# Tuning a nanobody against a Brachyspira META domain protein

The surface this nanobody covers combines a helical stretch, neighboring strands, and a loop bearing a phenylalanine among polar and charged residues. It belongs to a META domain-containing protein from Brachyspira pilosicoli.

Target sequence: MNITISIDKDKIYGKSSVNEYWADCKIENDKISISMINTTRKTADVEKRNAEGEYLSILQTAYSFNITDNTLTIYTTFRDEPLIYEEIKY

Starting nanobody: EVQLVESGGGLVQPGGSLTLSCAASGSISSFLAMAWYRQAPGKKRELVAGITSNGYIYYMDSVKGRFTISRDNAKNSVYLQMNSLRAEDTAVYYCAAKTKDNPRKKYWGQGTLVTVSS

A model of the two together, with the target as the first chain:
């Protein structure tokens, strides 16, 4: 499964599995607020759809992030374990 | 200084309904989110439903379509309407909250027991 995220000052976007997703966001220092996430509607089997939905539901509750070296860590409201992303080179 | 008090638990037959309430002390306007967790004997505590200050609502898969979380800012309360209850919903239900100024700290209520049995 290839889950990605790109964060600009006022937008996030990426791939959640077979679909692309995007939302407006507001960033202040290390805090982030993500508006309602939109997705494309490509066909996928039930397992991939469930995994995609779970990921996006967790991401929707992001409240803070940290960038150290090549690692992005996103803290989310209802889960103790944060989302961890490694920088994609080139 | 956040205190959370749950109420509304009890014994109910399968297919029945219960409404859980969680009253918060202090200013609910300072909350980032409120949520319901549950813990059955011998199981880990699990997130059932949550609502954020900007209105996002989460439900675990097994309760979708049966449970509804709602928030009443005037009463500093969050509710969990539980319909079509099943034996596997038997657990102690806990209210939890995070504040905007310290979102890494989670506040817990004391829990309210829900028993679904014939």
């Amino acid at each position: 499964m290839n889950i990605t995220i790109s964060i600009d000052k006022d937008k996030i976007y990426g791939k959640s599995s077979v679909n692309e997703y995007w939302a407006d966001c507001k960033i202040e220092n290390d805090k982030i607020s993500i508006s309602m996430i939109n997705t494309t509607r490509k066909t996928a089997d039930v397992e991939k759809r469930n995994a995609e939905g779970e990921y996006l539901s967790i991401l929707q509750t992001a409240y803070s992030f940290n960038i150290t070296d090549n690692t992005l860590t996103i803290y989310t409201t209802f889960r103790d374990e944060p989302l961890i992303y490694e920088e994609i080179k080139y | 200084e956040v205190q959370l008090v749950e109420s509304g638990g009890g014994l109910v037959q399968p297919g029945g309904s219960l409404t859980l309430s969680c009253a918060a002390s202090g200013s609910i306007s300072s909350f980032l989110a409120m949520a319901w967790y549950r813990q059955a004997p011998g199981k880990k505590r699990e997130l059932v439903a949550g609502i954020t200050s900007n209105g996002y609502i989460y439900y675990m898969d097994s309760v979708k379509g049966r449970f509804t979380i709602s928030r009443d800012n005037a009463k500093n309360s969050v509710y969990l309407q539980m319909n079509s209850l099943r034996a596997e919903d038997t657990a102690v239900y806990y209210c939890a909250a995070k504040t905007k100024d310290n979102p890494r700290k989670k506040y817990w209520g004391q829990g309210t027991l829900v028993t679904v049995s014939s």

All structures and binding changes here are computed predictions, not measurements. Numbering runs sequentially along each chain, without an antibody scheme. Each round mutates the template, the best nanobody so far.

## Round 1

What does P103->I do in CDR3?

It is predicted to be harmful, so proline stays. P103 rests against target Y63, whereas the mutant cannot be placed reliably. Proline's rigid ring may hold the loop in a suitable shape.

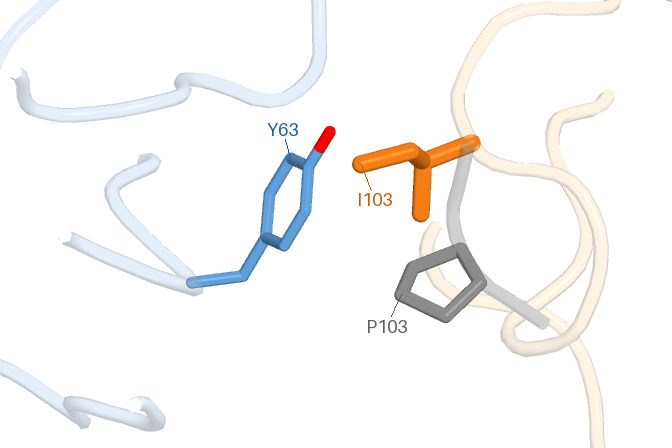
P103->I near target Y63, with the old side chain gray, the new one orange and target residues blue. Dashes in these pictures mark polar contacts in a single prediction; a bond that most other predictions lack is treated as absent in the text.

## Round 2

How does L32->V fare in CDR1?

The calculation disfavors it, and leucine remains. L32 contacts target Y63. The shorter valine may reach that ring poorly, but the mutant's placement is too uncertain to tell.

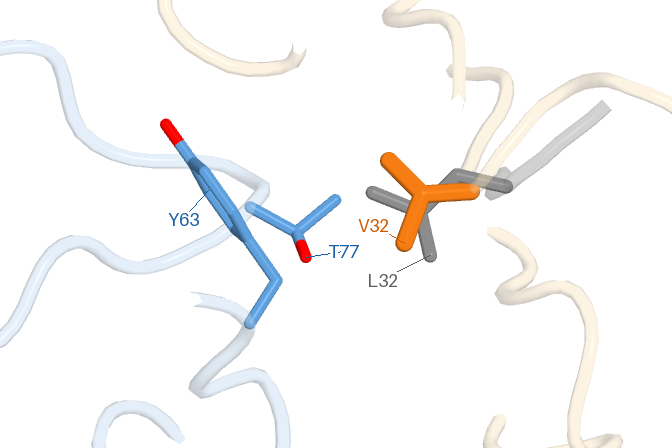
L32->V beside target Y63 and T77.

## Round 3

What follows from N54->S in CDR2?

It is predicted to be harmless but is not adopted. Neither side chain holds a steady target contact, which probably explains the indifference.

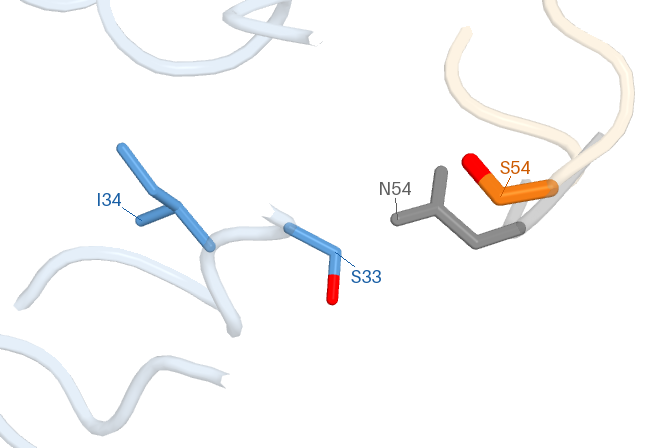
N54->S with target S33 and I34.

## Round 4

What happens when A33->G removes a methyl group from CDR1?

This is a predicted gain and enters the template. A33 lies against target F78, while glycine only grazes target T77. Contacts appear elsewhere: binder L32 meets target T77, binder L47 meets target R79, and binder T52 meets target T61. Losing the methyl may let the surfaces settle closer.

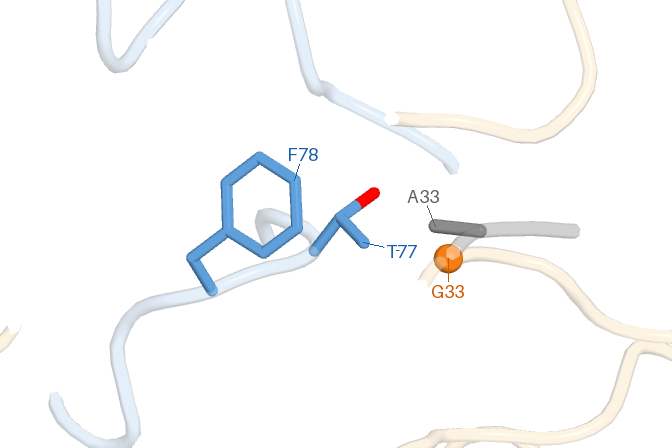
A33->G near target T77 and F78.

## Round 5

How does Y56->H in CDR2 affect binding?

The mutant is predicted to bind more weakly and is dropped. Tyrosine covers Q60 and T61 on the target helix. Histidine hydrogen-bonds to target Q60 and the backbone of target I34, but leaves T61. Other binder residues lose contacts with target S57, T76 and R79. The new polar bonds apparently cannot repay these losses.

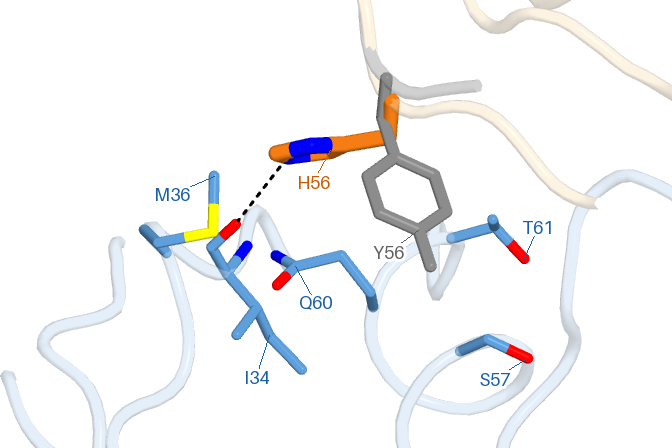
Y56->H among target I34, M36, S57, Q60 and T61.

## Round 6

What does L32->V do now that the template carries G33?

It is again a predicted loss, so leucine stays. Leucine spans target Y63 and T77, while valine reaches only Y63, suggesting that length matters. Binder L47 also leaves target R79, and binder K98 loses its hydrogen bond to the target T77 backbone.

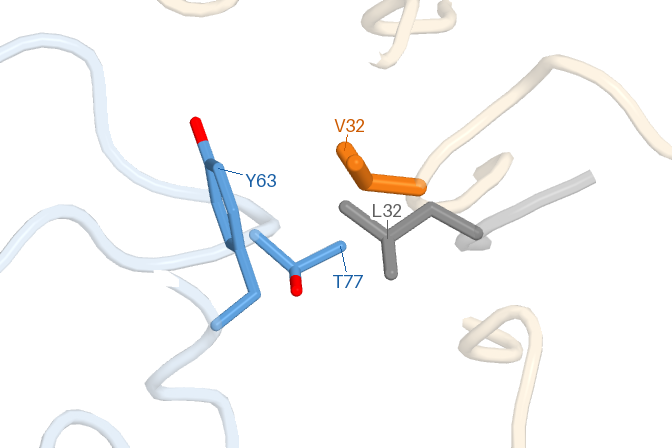
L32->V with target Y63 and T77.

## Round 7

What comes of exchanging positive side chains with K106->R in CDR3?

The calculation favors it, and the template takes R106. Arginine keeps lysine's salt bridge to target D80, adds a hydrogen bond to the target T77 backbone, and leans against target F78. Its broad, flat guanidinium group can serve several partners at once. That seems to outweigh binder K98 losing hydrogen bonds to the target backbone at T76 and T77, and binder T52 losing touch with T77.

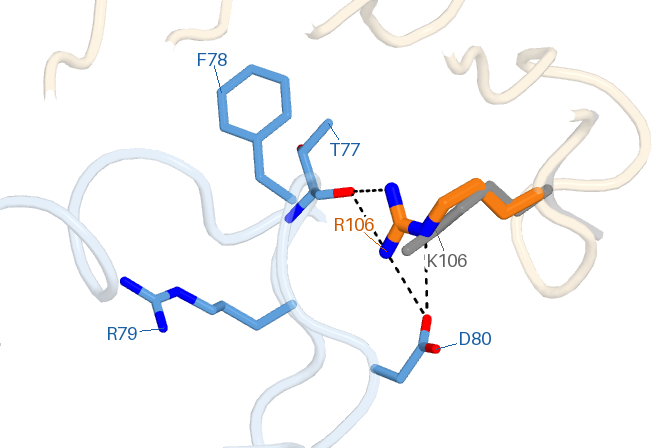
K106->R beside target T77, F78, R79 and D80.

## Round 8

What is the effect of removing a hydroxyl with Y56->F?

Predicted binding hardly changes, and the template keeps tyrosine. Phenylalanine preserves the contacts with target Q60 and T61 and also meets target S57. Taken with the histidine result, this suggests that the six-membered ring matters more than the hydroxyl.

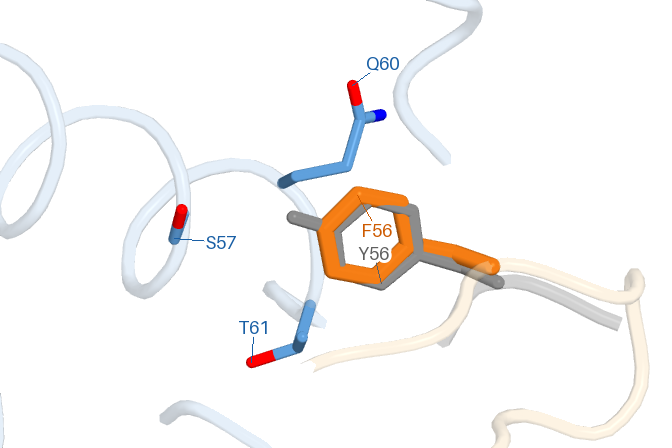
Y56->F against target S57, Q60 and T61.

## Round 9

How does T52->V fare in CDR2?

It is neutral in the calculation and is not kept. Valine resembles threonine in shape and touches the same target residues, T61 and F78, so this hydroxyl also appears dispensable.

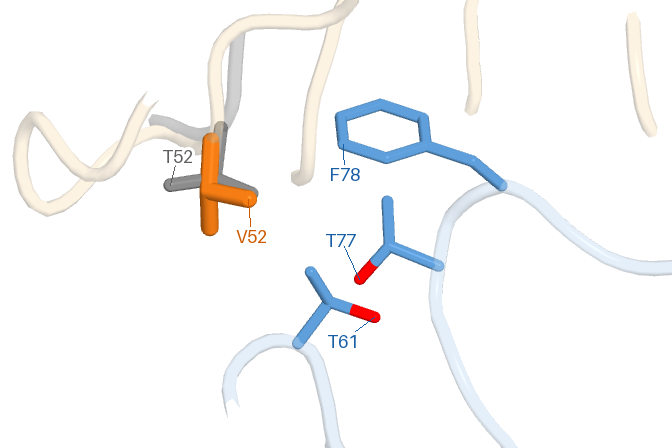
T52->V near target T61, T77 and F78.

## Round 10

What happens when I57->P puts proline into CDR2?

The mutation is predicted to be harmless, and the template stands. Neither residue steadily touches the target, but nearby contacts shift. Binder Y56 trades target T61 for a hydrogen bond to the target M36 backbone, and binder Y58 meets target I58. Meanwhile, binder Y37 and K98 lose contacts with the target loop, and binder D61 approaches the like-charged target E54. These effects may cancel.

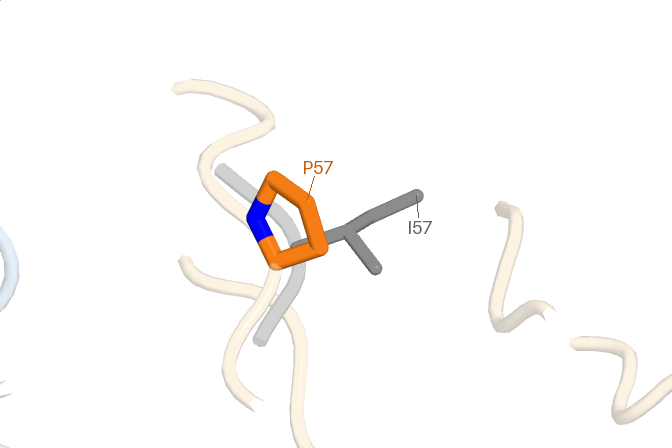
I57->P, with no target residue close enough to draw.

## Round 11

What do T52->I, N54->T and Y56->F do together?

The combination is predicted to bind more tightly and becomes the template. I52 keeps threonine's contacts with target T61 and F78 and adds T77. T54 just brushes target S33, where asparagine had no steady partner. F56 covers target S57 as well as Q60 and T61, and binder Y58 gains contact with target E54. Fuller nonpolar packing between helix and loop is a plausible cause, but no single mutation can be credited.

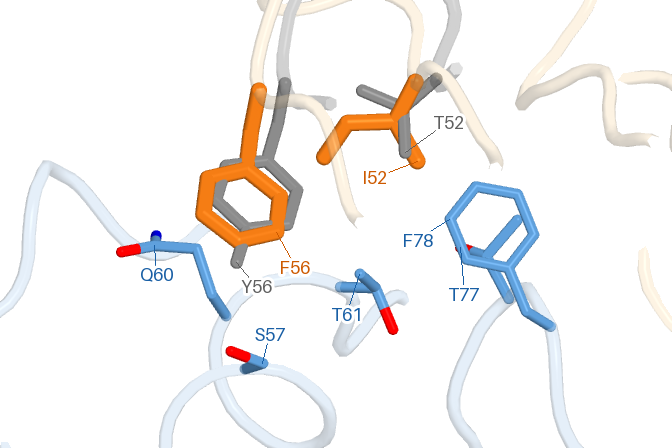
Y56->F and T52->I with target S57, Q60, T61, T77 and F78.

## Round 12

What results from removing a CDR3 charge with D101->S?

The calculation sees little difference, so aspartate stays. Neither residue engages the target steadily, and the charge seems unimportant here.

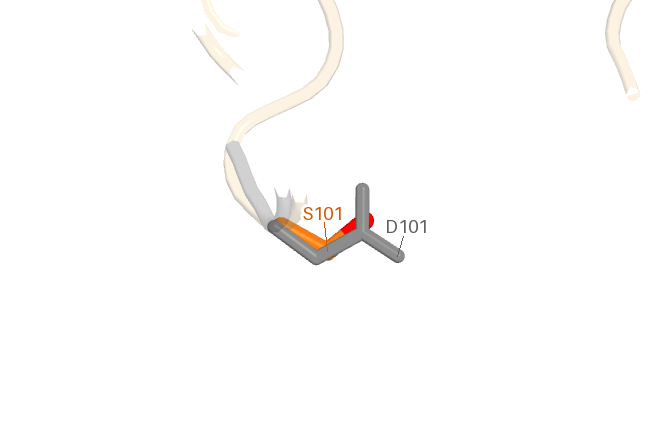
D101->S, with no target residue near enough to show.

## Round 13

How do G50->V, I52->Q and K98->Q fare as a set?

They bring a large predicted loss and are discarded. V50 presses on target F78, which glycine only skims. Q52 hydrogen-bonds to target T77 but gives up isoleucine's contact with F78. Q98 still touches T77 and now also contacts F78, bonding to its backbone.

Binder Y37 and A96 close around that phenylalanine too, while binder Y58 loses target E54 and S57. Crowding at the loop may tilt the binder off the helix, though the mutations' separate effects are unknown.

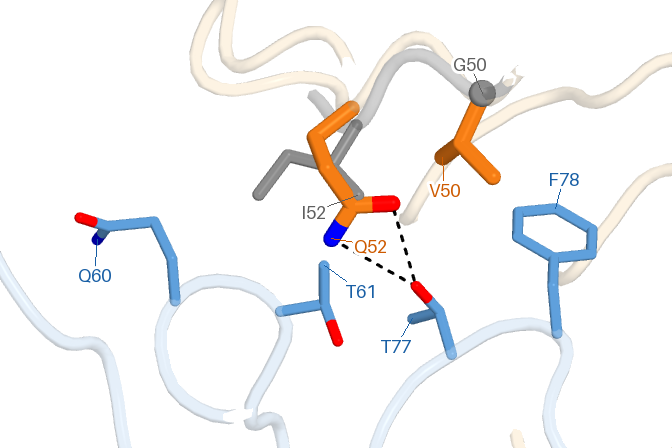
I52->Q and G50->V near target Q60, T61, T77 and F78.

## Round 14

What does R104->W do in CDR3?

It is disfavored by the calculation, and arginine remains. R104 lies along target Y75, whereas tryptophan finds no steady partner. Binder Y58, K98 and R106 also lose packing against target E54, T77 and F78, respectively. A flexible, positive side chain may suit the tyrosine better than a rigid indole does.

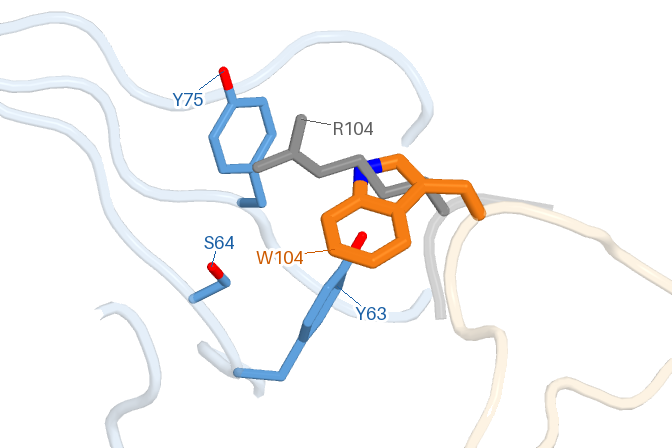
R104->W with target Y63, S64 and Y75.

## Round 15

What follows from A35->F in CDR1?

Predicted binding falls sharply, so alanine stays. Like alanine, phenylalanine touches target F78, and it also reaches T77. However, binder I52 loses both of these partners, and binder Y37 loses its hydrogen bond to the F78 backbone. The added ring probably takes up room that the target loop needs.

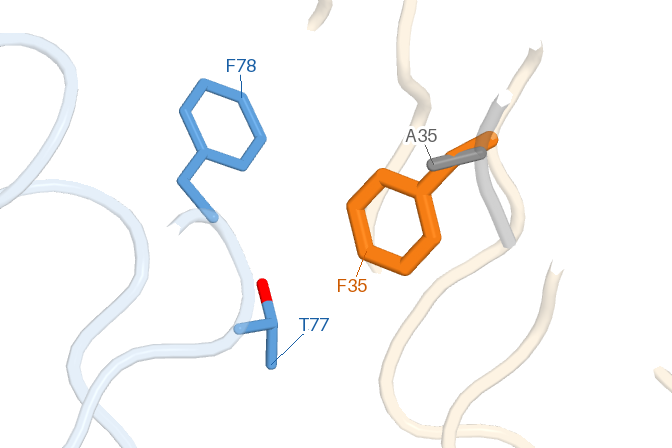
A35->F beside target T77 and F78.

## Round 16

What about A35->K at the same position?

It is predicted to be very harmful and is rejected. Alanine sits against target F78, but the lysine variant yields no dependable arrangement to inspect. Excess bulk would fit both substitutions here, with burial of a charge a possible further cost.

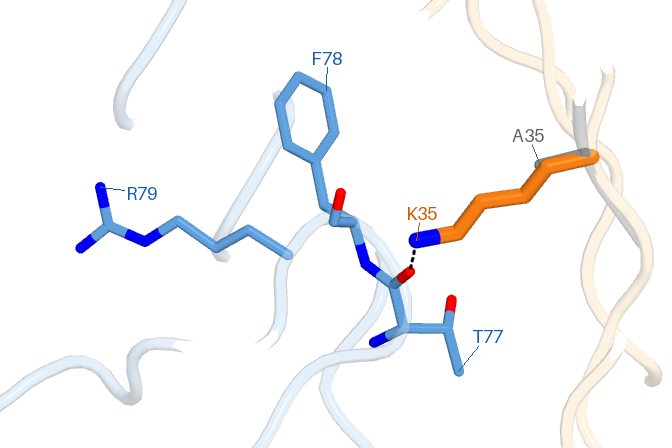
A35->K near target T77, F78 and R79.

## What this target wants from a binder

The best design is the template from round 11, carrying A33->G, T52->I, N54->T, Y56->F and K106->R. The calculation strongly favors it over the start and models its interface with confidence.

Final nanobody: EVQLVESGGGLVQPGGSLTLSCAASGSISSFLGMAWYRQAPGKKRELVAGIISTGFIYYMDSVKGRFTISRDNAKNSVYLQMNSLRAEDTAVYYCAAKTKDNPRKRYWGQGTLVTVSS

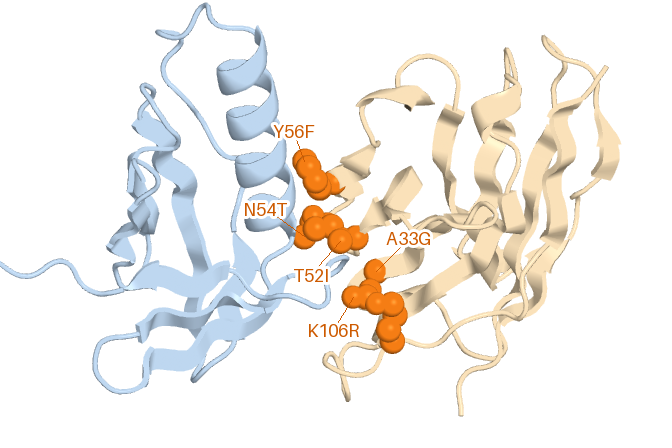
The final complex, with the target pale blue, the binder pale orange and side chains that differ from the start as orange spheres.

The predictions favor a roomy, largely nonpolar pocket for target F78, lined by binder A35, L47, I52 and Y58, with glycine nearby at 33. Polar groups secure the same target loop: binder Y37 bonds to its backbone, and arginine at 106 engages both the backbone and D80. Binder K98 rests against target T77.

Along the target helix, they favor tyrosine or phenylalanine at binder 56, with binder Y58 reaching target E54 and S57. Branched side chains fit at binder 52, although isoleucine's advantage appears only in combination. On the strands, they favor binder L32 and P103 against target Y63, and binder R104 against target Y75.

Binder positions 54, 57 and 101 tolerate the mutations tried. The predictions argue against shortening L32, putting histidine at 56, isoleucine at 103 or tryptophan at 104, and above all crowding the pocket that receives target F78.